# Designing a minibinder against a putative rRNA methylase

The binder covers a surface where two helices and their neighboring loops present tyrosine rings, aliphatic side chains, asparagines and exposed backbone. It belongs to a putative group 3 rRNA methylase, possibly one domain of the full protein. All structures and binding outcomes here are computed, not measured.

Target sequence: MKKLTIYGINPLYEAIKYKKKIYKIFIIKKFINFKLKKIIKFSYLKKIPIFERFHFKKNNQGVFAIIDPIEFYKIEDIIPNIYYNGKIPLLLILDSITDVRNFGSIVRTSACTGVDAIIISNNNIVNSDSIKTSSGGLFKVPICKEKNIIKIIKILKNYGIQIIAVTEKTDYLCYNINYRNPTAFILGSEEKGISINYLSICNNRVKLPLIKNSLTSLNVSVACGAILYEAIRQRLYFI

Starting binder, 74 residues: NEEIEEALDELEKAEDPKEAIMIGFRLNYLYGQTKPEDISDDLRKRIKRVAREQKKRFKGKNKALDRVLQIFLQ

Computed backbone of the complex, before any changes:
């Protein structure tokens, strides 16, 4: 597997927090602050090589590192462990989300709200840029890379997980579904929406309400935040 | 209703809490997808009986399992 380069103090700090293997650290000494000092102390304790550089081509706050790549999971391995730990599955399926900033925001929100896994198809949006835009959330939230989303939806249903498409192509408000049950949300791109093949096999389609005579859709990362916080609102009161 | 009966057979026979949890949530899903009038009184009684038995069997083993089995007892 190809090793990954990450840039900046905060992504490296998060890599340490989530115990990612760090092979090498490169620093410019004149940018040292208290967070970088902690990183340097950690690398001495763990015997991670530190190399001094005079300058970097990228704007990285005076640090970058070589780490293990982000590992992908199989959803069939994750779901039993969720149940076994006494948790109720909360999942995302991303259809055609290719913007690194939208993806990073979705991952960050997922990390904050306790999403158990994010399912993506054959997209190469998991990279150094998305680690940065997720504020290191990619080190916490399992990502499942799956070729056949139709098959995955069928598997999820067999595990008792309802499949909820978040779309404007319905009159049914998102508040009218019981998200205390195991749930996977499908989110689509702003331009294409959710594939009709996925819509046809969802349990329900729901929309977030918009005021009349205004814009026709939300940014997908905002819609993700709204739907996830409705789900956790219901679950908090369920105990 | 064949899928519900199959899931009940599997739940009744389950000895591993890990299996029981997954079967229980699959049964909850199937039950929720079926109109109430399409579920016979005999099947409702069986669902409650199996849920009660398995809840006793796995008492205290897993919070999620206790929750899903309790749904069938209301």
């Amino acid at each position: 597997m190809k090793k990954l380069t990450i840039y900046g103090i905060n992504p490296l700090y998060e890599a340490i927090k989530y115990k990612k293997k760090i092979y090498k650290i490169f620093i410019i000494k004149k940018f040292i602050n208290f967070k970088l000092k902690k990183i340097i102390k950690f690398s001495y304790l763990k015997k991670i090589p530190i190399f001094e550089r005079f300058h970097f081509k990228k704007n990285n706050q005076g640090v970058f590192a070589i780490i293990d790549p982000i590992e992908f999971y199989k959803i069939e391995d994750i779901i039993p462990n969720i149940y076994y730990n006494g948790k109720i599955p909360l999942l995302l399926i991303l259809d055609s989300i290719t913007d690194v900033r939208n993806f990073g925001s979705i991952v960050r929100t997922s990390a904050c709200t306790g999403v158990d896994a994010i399912i993506i198809s054959n997209n190469n949006i998991v990279n150094s840029d998305s680690i940065k835009t997720s504020s290191g959330g990619l080190f916490k939230v399992p990502i499942c890379k799956e070729k056949n989303i139709i098959k995955i939806i069928k598997i999820l249903k067999n595990y008792g997980i309802q499949i909820i498409a978040v779309t404007e192509k319905t009159d049914y408000l998102c508040y009218n579904i019981n998200y205390r049950n195991p749930t996977a949300f499908i989110l689509g791109s702003e331009e294409k929406g959710i594939s009709i093949n996925y819509l046809s096999i969802c349990n329900n389609r729901v929309k977030l309400p918009l005021i009349k005579n205004s814009l026709t859709s939300l940014n997908v990362s905002v819609a993700c935040g709204a739907i996830l916080y409705e789900a956790i609102r219901q679950r908090l009161y369920f105990i | 209703n064949e899928e519900i009966e199959e899931a009940l057979d599997e739940l009744e026979k389950a000895e591993d809490p890990k299996e029981a949890i997954m079967i229980g949530f699959r049964l909850n899903y199937l039950y929720g997808q079926t109109k109430p009038e399409d579920i016979s009184d005999d099947l409702r009684k069986r669902i409650k009986r199996v849920a009660r038995e398995q809840k006793k069997r796995f008492k205290g083993k897993n919070k999620a399992l206790d929750r899903v089995l309790q749904i069938f007892l209301q």

Each variant is made from, and compared with, the current lead, initially the starting design. Substituted residues are always the binder's, and the partners they touch are the target's.

## 1. Position 67

Problem: Arg67, on binder helix 4, rests against target Ile88. What does leucine in its place do?

Solution: Predicted affinity is much lower, and no reliable bound structure emerges. Leucine would seem to suit an isoleucine neighbor, so the contacts do not explain this.

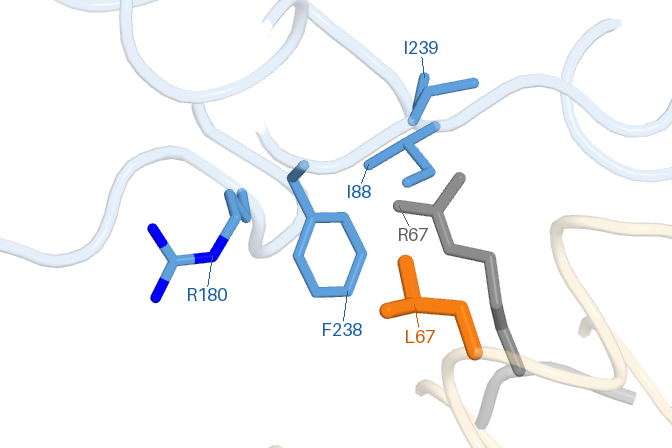
Leucine in place of Arg67 near target Ile88 and Arg180, with the old side chain gray, the new one orange and target residues blue. Only one of the repeated predictions is pictured each time, with dashes for its possible hydrogen bonds; the text goes by what most predictions agree on, which may be fewer bonds.

## 2. Positions 25, 26 and 67

Problem: On binder helix 2, Phe25 lies against Tyr83, Ile88 and Pro182, and Arg26 against Asn158. How does methionine in place of Phe25 fare, with tyrosine for Arg26 and glutamate for Arg67?

Solution: The set is predicted to weaken binding greatly, leaving the placement uncertain. Losing Phe25's broad ring may contribute, but no substitution is isolated.

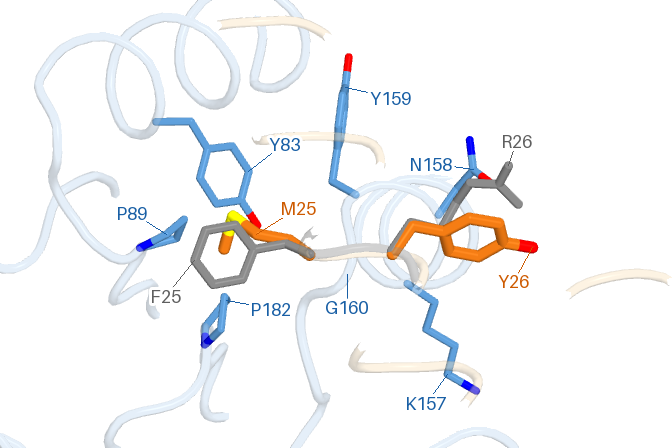
Methionine for Phe25 and tyrosine for Arg26, overlaid on the lead's pose near target Tyr83, Asn158 and Pro182.

## 3. Positions 21, 25 and 26

Problem: Ile21, also on helix 2, touches Tyr83. What follows from tyrosine in its place, glutamate for Phe25 and leucine for Arg26?

Solution: This is expected to be a far weaker binder, without a dependable pose. A charge in Phe25's nonpolar site is one plausible cause.

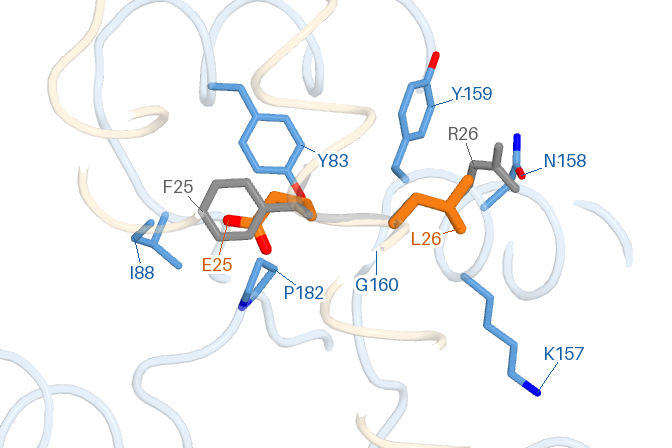
Glutamate for Phe25 and leucine for Arg26, overlaid on the lead's pose near target Tyr83, Ile88 and Asn158.

## 4. Positions 18, 21 and 28

Problem: Along helix 2, Lys18 touches Tyr84, Ile21 touches Tyr83, and Asn28 hydrogen-bonds to Asn181. What about glutamate in place of Lys18, tyrosine for Ile21 and isoleucine for Asn28?

Solution: The combination is computed to be highly unfavorable, with no settled complex. Isoleucine's side chain cannot hydrogen-bond, and tyrosine may crowd Tyr83.

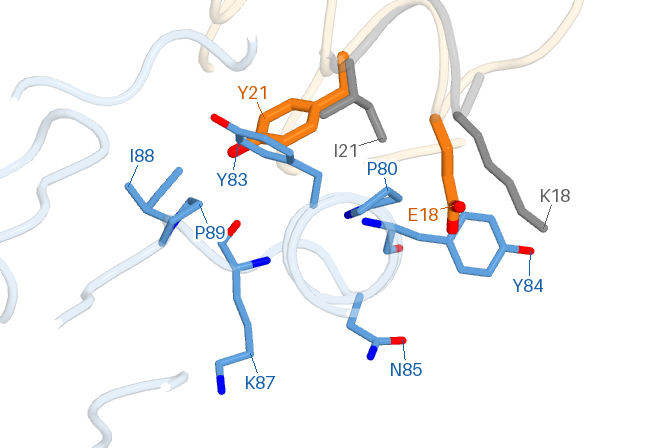
Tyrosine for Ile21 and glutamate for Lys18, overlaid on the lead's pose near target Tyr83 and Tyr84.

## 5. Positions 29, 62 and 64

Problem: Tyr29 on helix 2 covers Lys157, Gly160, Ile161 and Asn203, hydrogen-bonding to the last. Loop residue Asn62 bonds to the backbone of Tyr83 and Tyr84, and Ala64 on helix 4 touches Gly86. What happens with glutamate in place of Tyr29, histidine for Asn62 and valine for Ala64?

Solution: Predicted affinity is lower. Glu29 keeps the hydrogen bond but loses Ile161, His62 makes no lasting contact, and Val64 shifts to Ile88. Phe25 trades Tyr83 for Asn181, Met22 leaves Pro80, and Asn28 loses its bond. These losses probably outweigh Arg67's new bond to the Arg180 backbone.

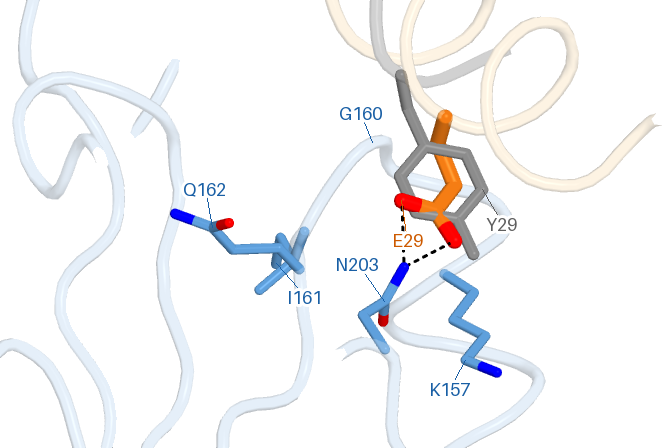
Glutamate in place of Tyr29 near target Lys157, Gly160, Ile161 and Asn203.

## 6. Position 25

Problem: Phe25 sits among Tyr83, Ile88 and Pro182. What does aspartate in its place do alone?

Solution: It is predicted to impair binding severely, and no pose is trustworthy. A short, charged side chain probably cannot cover this patch and is costly to strip of water.

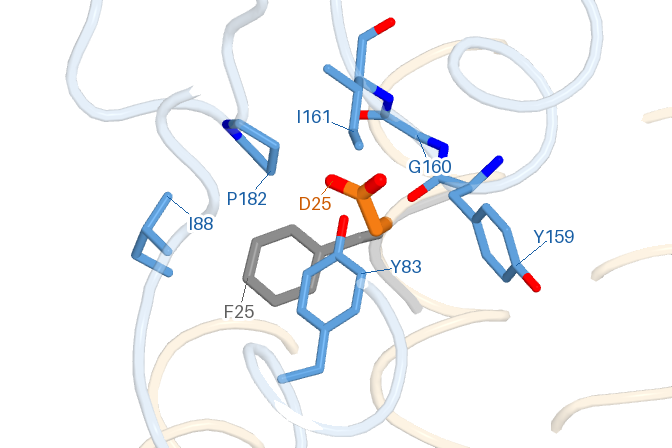
Aspartate for Phe25, overlaid on the lead's pose near target Tyr83, Ile88 and Pro182.

## 7. Positions 26, 28 and 33

Problem: Arg26 touches Asn158, while Asn28 and Gln33 hydrogen-bond to Asn181 and Asn203. How does histidine in place of Arg26 fare, with alanine for Asn28 and leucine for Gln33?

Solution: A much weaker binder is expected, its position unresolved. Removing both hydrogen-bonding amides may matter, as may losing the arginine.

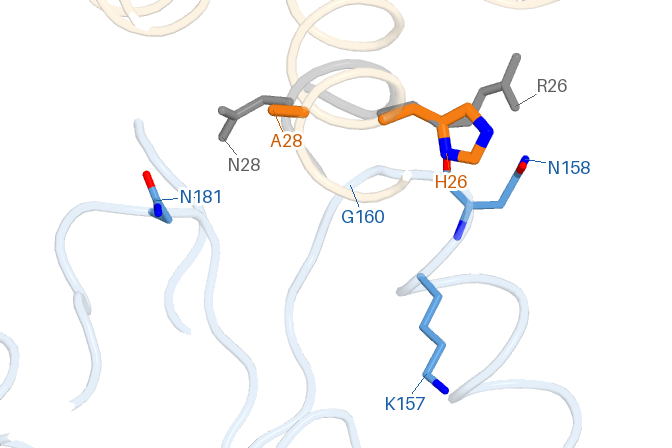
Histidine for Arg26 and alanine for Asn28 near target Asn158 and Asn181.

## 8. Positions 18, 25 and 26

Problem: Lys18 meets Tyr84, Phe25 the nonpolar patch, and Arg26 Asn158. What comes of tyrosine in place of Lys18, alanine for Phe25 and glutamine for Arg26?

Solution: Predicted affinity is far lower, with no convincing complex. Alanine likely leaves the patch uncovered, though the other substitutions may contribute.

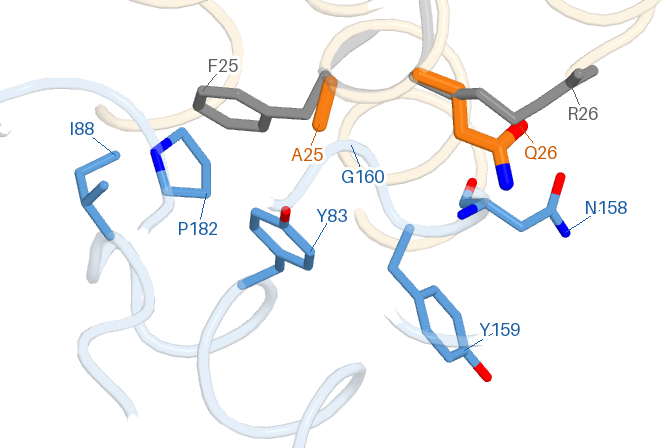
Alanine for Phe25 and glutamine for Arg26, overlaid on the lead's pose near target Tyr83, Ile88 and Asn158.

## 9. Position 67

Problem: Arg67 leans on Ile88. What does glutamate in its place do alone?

Solution: Predicted affinity is about the same, and the lead stays. Glu67 makes no steady contact, so touching Ile88 from here seems dispensable. Perhaps this position prefers a water-friendly side chain to leucine.

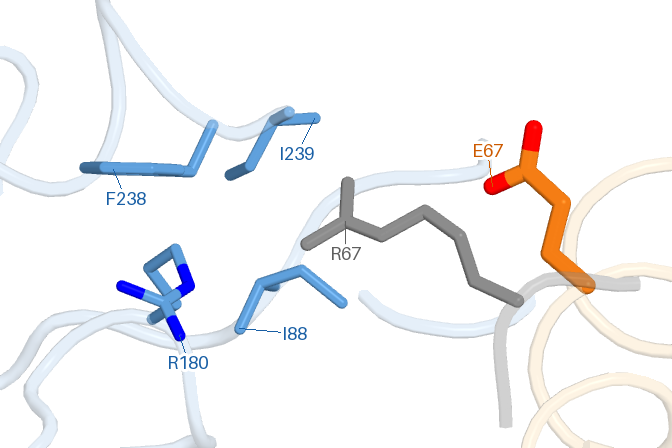
Glutamate in place of Arg67 near target Ile88 and Arg180.

## 10. Positions 21, 26 and 29

Problem: Ile21 touches Tyr83, Arg26 touches Asn158, and Tyr29 spans Lys157 to Asn203. What about tyrosine in place of Ile21, phenylalanine for Arg26 and glutamate for Tyr29?

Solution: Together they are predicted to weaken binding sharply, leaving no clear pose. Glu29 kept a pose in variant 5, which casts suspicion on the new rings.

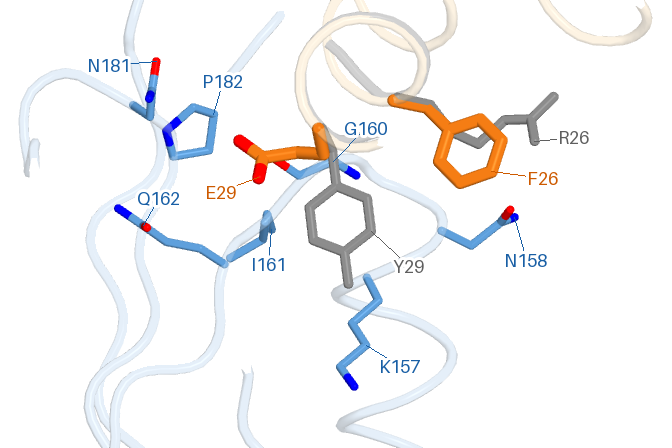
Glutamate for Tyr29 and phenylalanine for Arg26, overlaid on the lead's pose near target Lys157, Asn158 and Ile161.

## 11. Position 22

Problem: Met22 on helix 2 contacts Pro80 and Tyr159. What does isoleucine in its place do?

Solution: It is predicted to strengthen binding greatly, and this becomes the current lead. Ile22 keeps Tyr159 and exchanges Pro80 for Tyr84, which Ile21 now also reaches. Arg67 bonds to the backbone of Arg180, despite their like charges. The stiffer, branched side chain probably seats the helix more snugly against the tyrosines.

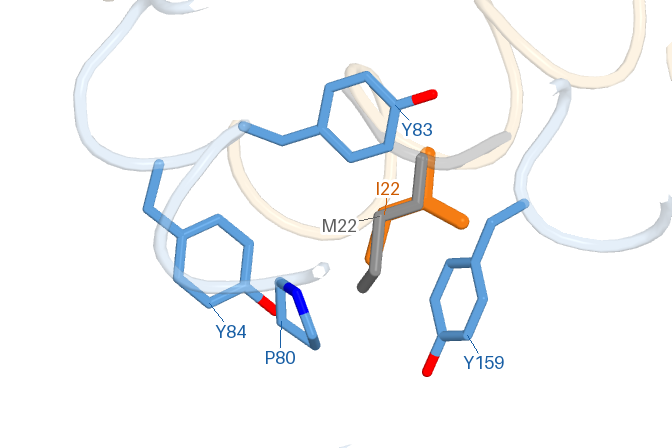
Isoleucine in place of Met22 among target Pro80, Tyr83, Tyr84 and Tyr159.

## 12. Position 33

Problem: Gln33, on helix 2, hydrogen-bonds to Asn203. How does glutamate in its place fare?

Solution: Predicted affinity is essentially unchanged, so the lead stands. The bond persists, presumably because either side chain can accept it.

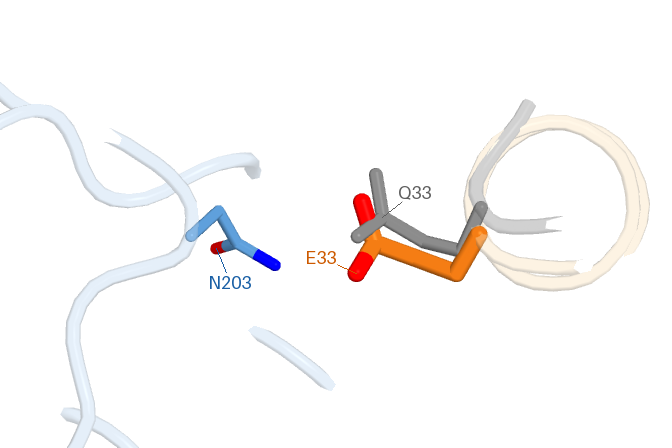
Glutamate in place of Gln33 beside target Asn203.

## 13. Positions 28, 64 and 67

Problem: Asn28 bonds to Asn181, Ala64 touches Gly86, and Arg67 meets Ile88 and Arg180. What follows from alanine in place of Asn28, glutamate for Ala64 and lysine for Arg67?

Solution: The trio is computed to be very unfavorable, and the placement becomes doubtful. Alanine forfeits a hydrogen bond, and glutamate may be too large beside Gly86.

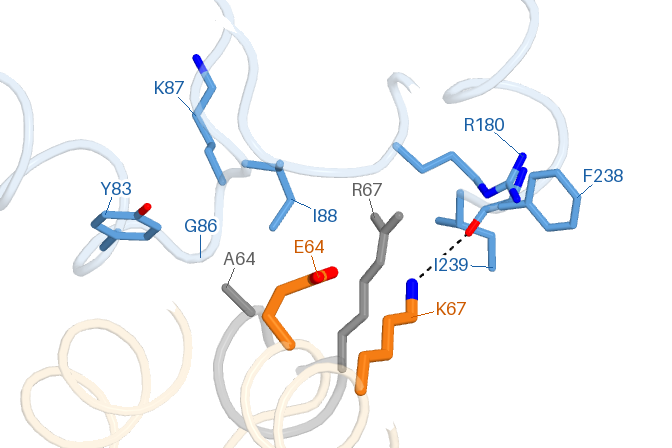
Glutamate for Ala64 and lysine for Arg67 near target Gly86, Ile88 and Arg180.

## 14. Positions 21, 29 and 64

Problem: Ile21 lies on Tyr83 and Tyr84, Tyr29's contacts now include Gln162, and Ala64 touches Gly86. What about arginine in place of Ile21, glutamate for Tyr29 and leucine for Ala64?

Solution: This is expected to be a much weaker binder, with no credible pose. Added bulk at 21 and 64 or the missing ring could be responsible.

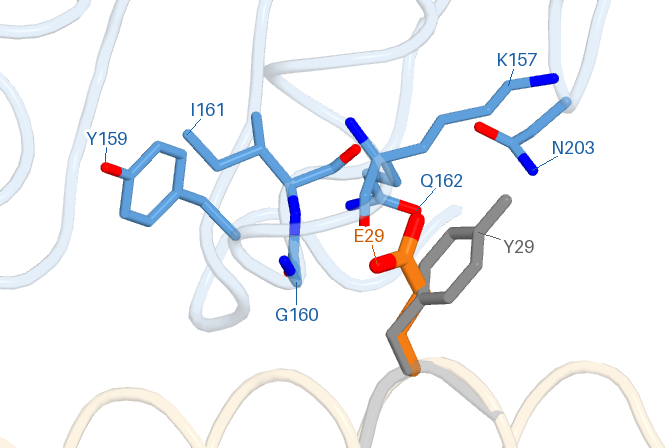
Glutamate for Tyr29, overlaid on the lead's pose near target Lys157, Ile161, Gln162 and Asn203.

## 15. Position 2

Problem: Glu2, on helix 1, has no steady target contact. What does aspartate in its place do?

Solution: Predicted affinity barely moves, and the lead is kept. Asp2 also stays clear of the target. Arg26 gains a hydrogen bond to Asn158, without evident benefit.

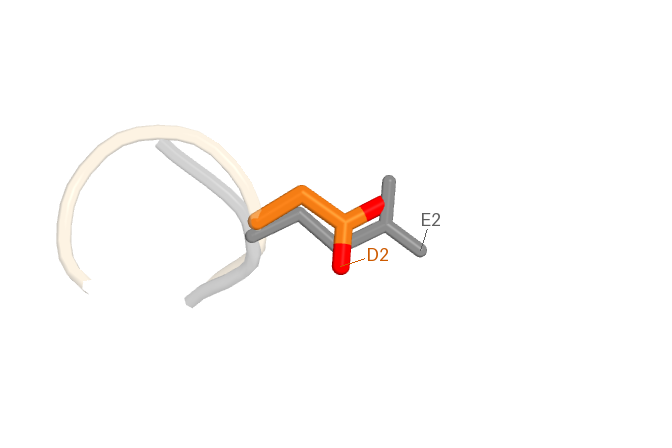
Aspartate in place of Glu2, with no target residue close enough to draw.

## 16. Positions 21, 26 and 67

Problem: Ile21 meets Tyr83 and Tyr84, Arg26 meets Asn158, and Arg67 meets Ile88 and Arg180. How does methionine in place of Ile21 fare, with phenylalanine for Arg26 and tyrosine for Arg67?

Solution: They are predicted to impair binding heavily, with no reliable complex. Rings may poorly suit the arginines' polar surroundings, but the effects cannot be separated.

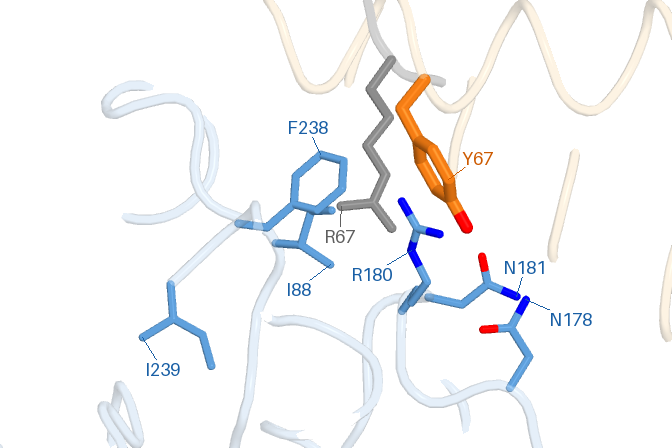
Tyrosine in place of Arg67 near target Ile88, Arg180 and Asn181.

## 17. Position 26

Problem: Arg26 rests on Asn158. What does alanine in its place do alone?

Solution: Predicted affinity is far lower, and the pose becomes uncertain. Arginine's long, polar side chain apparently matters more than its modest contact suggests, which may help explain earlier variants that replaced it.

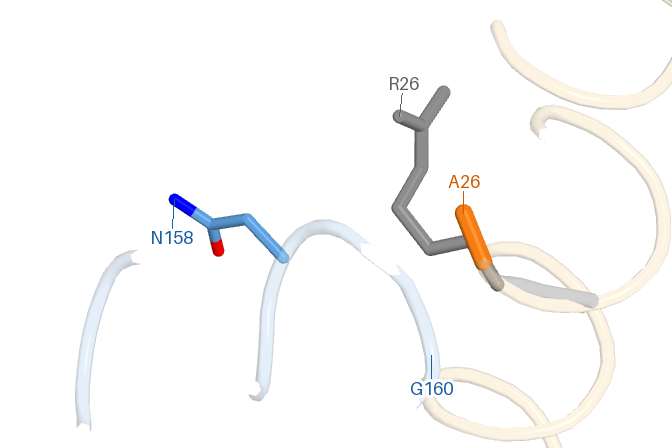
Alanine in place of Arg26 near target Asn158 and Gly160.

## 18. Positions 21, 33 and 71

Problem: Ile21 contacts Tyr83 and Tyr84, Gln33 bonds to Asn203, and Ile71 on helix 4 grazes Asn181. What comes of valine in place of Ile21, glutamate for Gln33 and methionine for Ile71?

Solution: The set is predicted to improve binding and becomes the current lead. Val21 touches only Tyr83, Glu33 keeps its bond, and Met71 brushes Arg180 and Asn181. Ile22 adds Pro80 and Tyr83, while Ala64 forms a backbone-to-backbone hydrogen bond with Gly86. The smaller valine may let the binder settle closer, though its effect is not isolated.

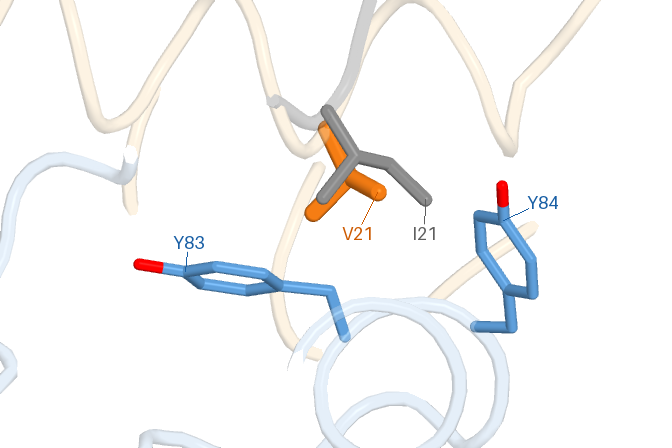
Valine in place of Ile21 beside target Tyr83 and Tyr84.

## The final design

Variant 18 is the best overall, carrying Val21, Ile22, Glu33 and Met71. Its interface is confidently modelled, and its predicted affinity is far higher than the starting design's.

Final sequence: NEEIEEALDELEKAEDPKEAVIIGFRLNYLYGETKPEDISDDLRKRIKRVAREQKKRFKGKNKALDRVLQMFLQ

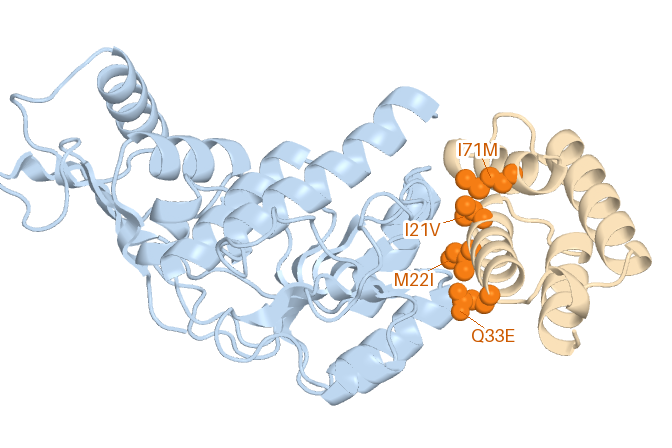
The final complex, with the target pale blue, the binder pale orange and side chains that differ from the start as orange spheres.

## What this target wants

The predictions favor an interface carried by binder helix 2. They prefer isoleucine at 22 against target Pro80, Tyr83, Tyr84 and Tyr159, phenylalanine at 25 over Tyr83, Ile88 and Pro182, and arginine at 26 beside Asn158. Single substitutions support each choice.

Combined substitutions give less certain support to a compact, branched residue at binder position 21, lysine at 18, tyrosine at 29, hydrogen-bonding asparagines at 28 and 62, and a small alanine at 64 against target Gly86. At 33, glutamine and glutamate both serve target Asn203.

The predictions argue against acid at binder position 25, alanine at 26 and leucine at 67, and more tentatively against added bulk at 21 or 64.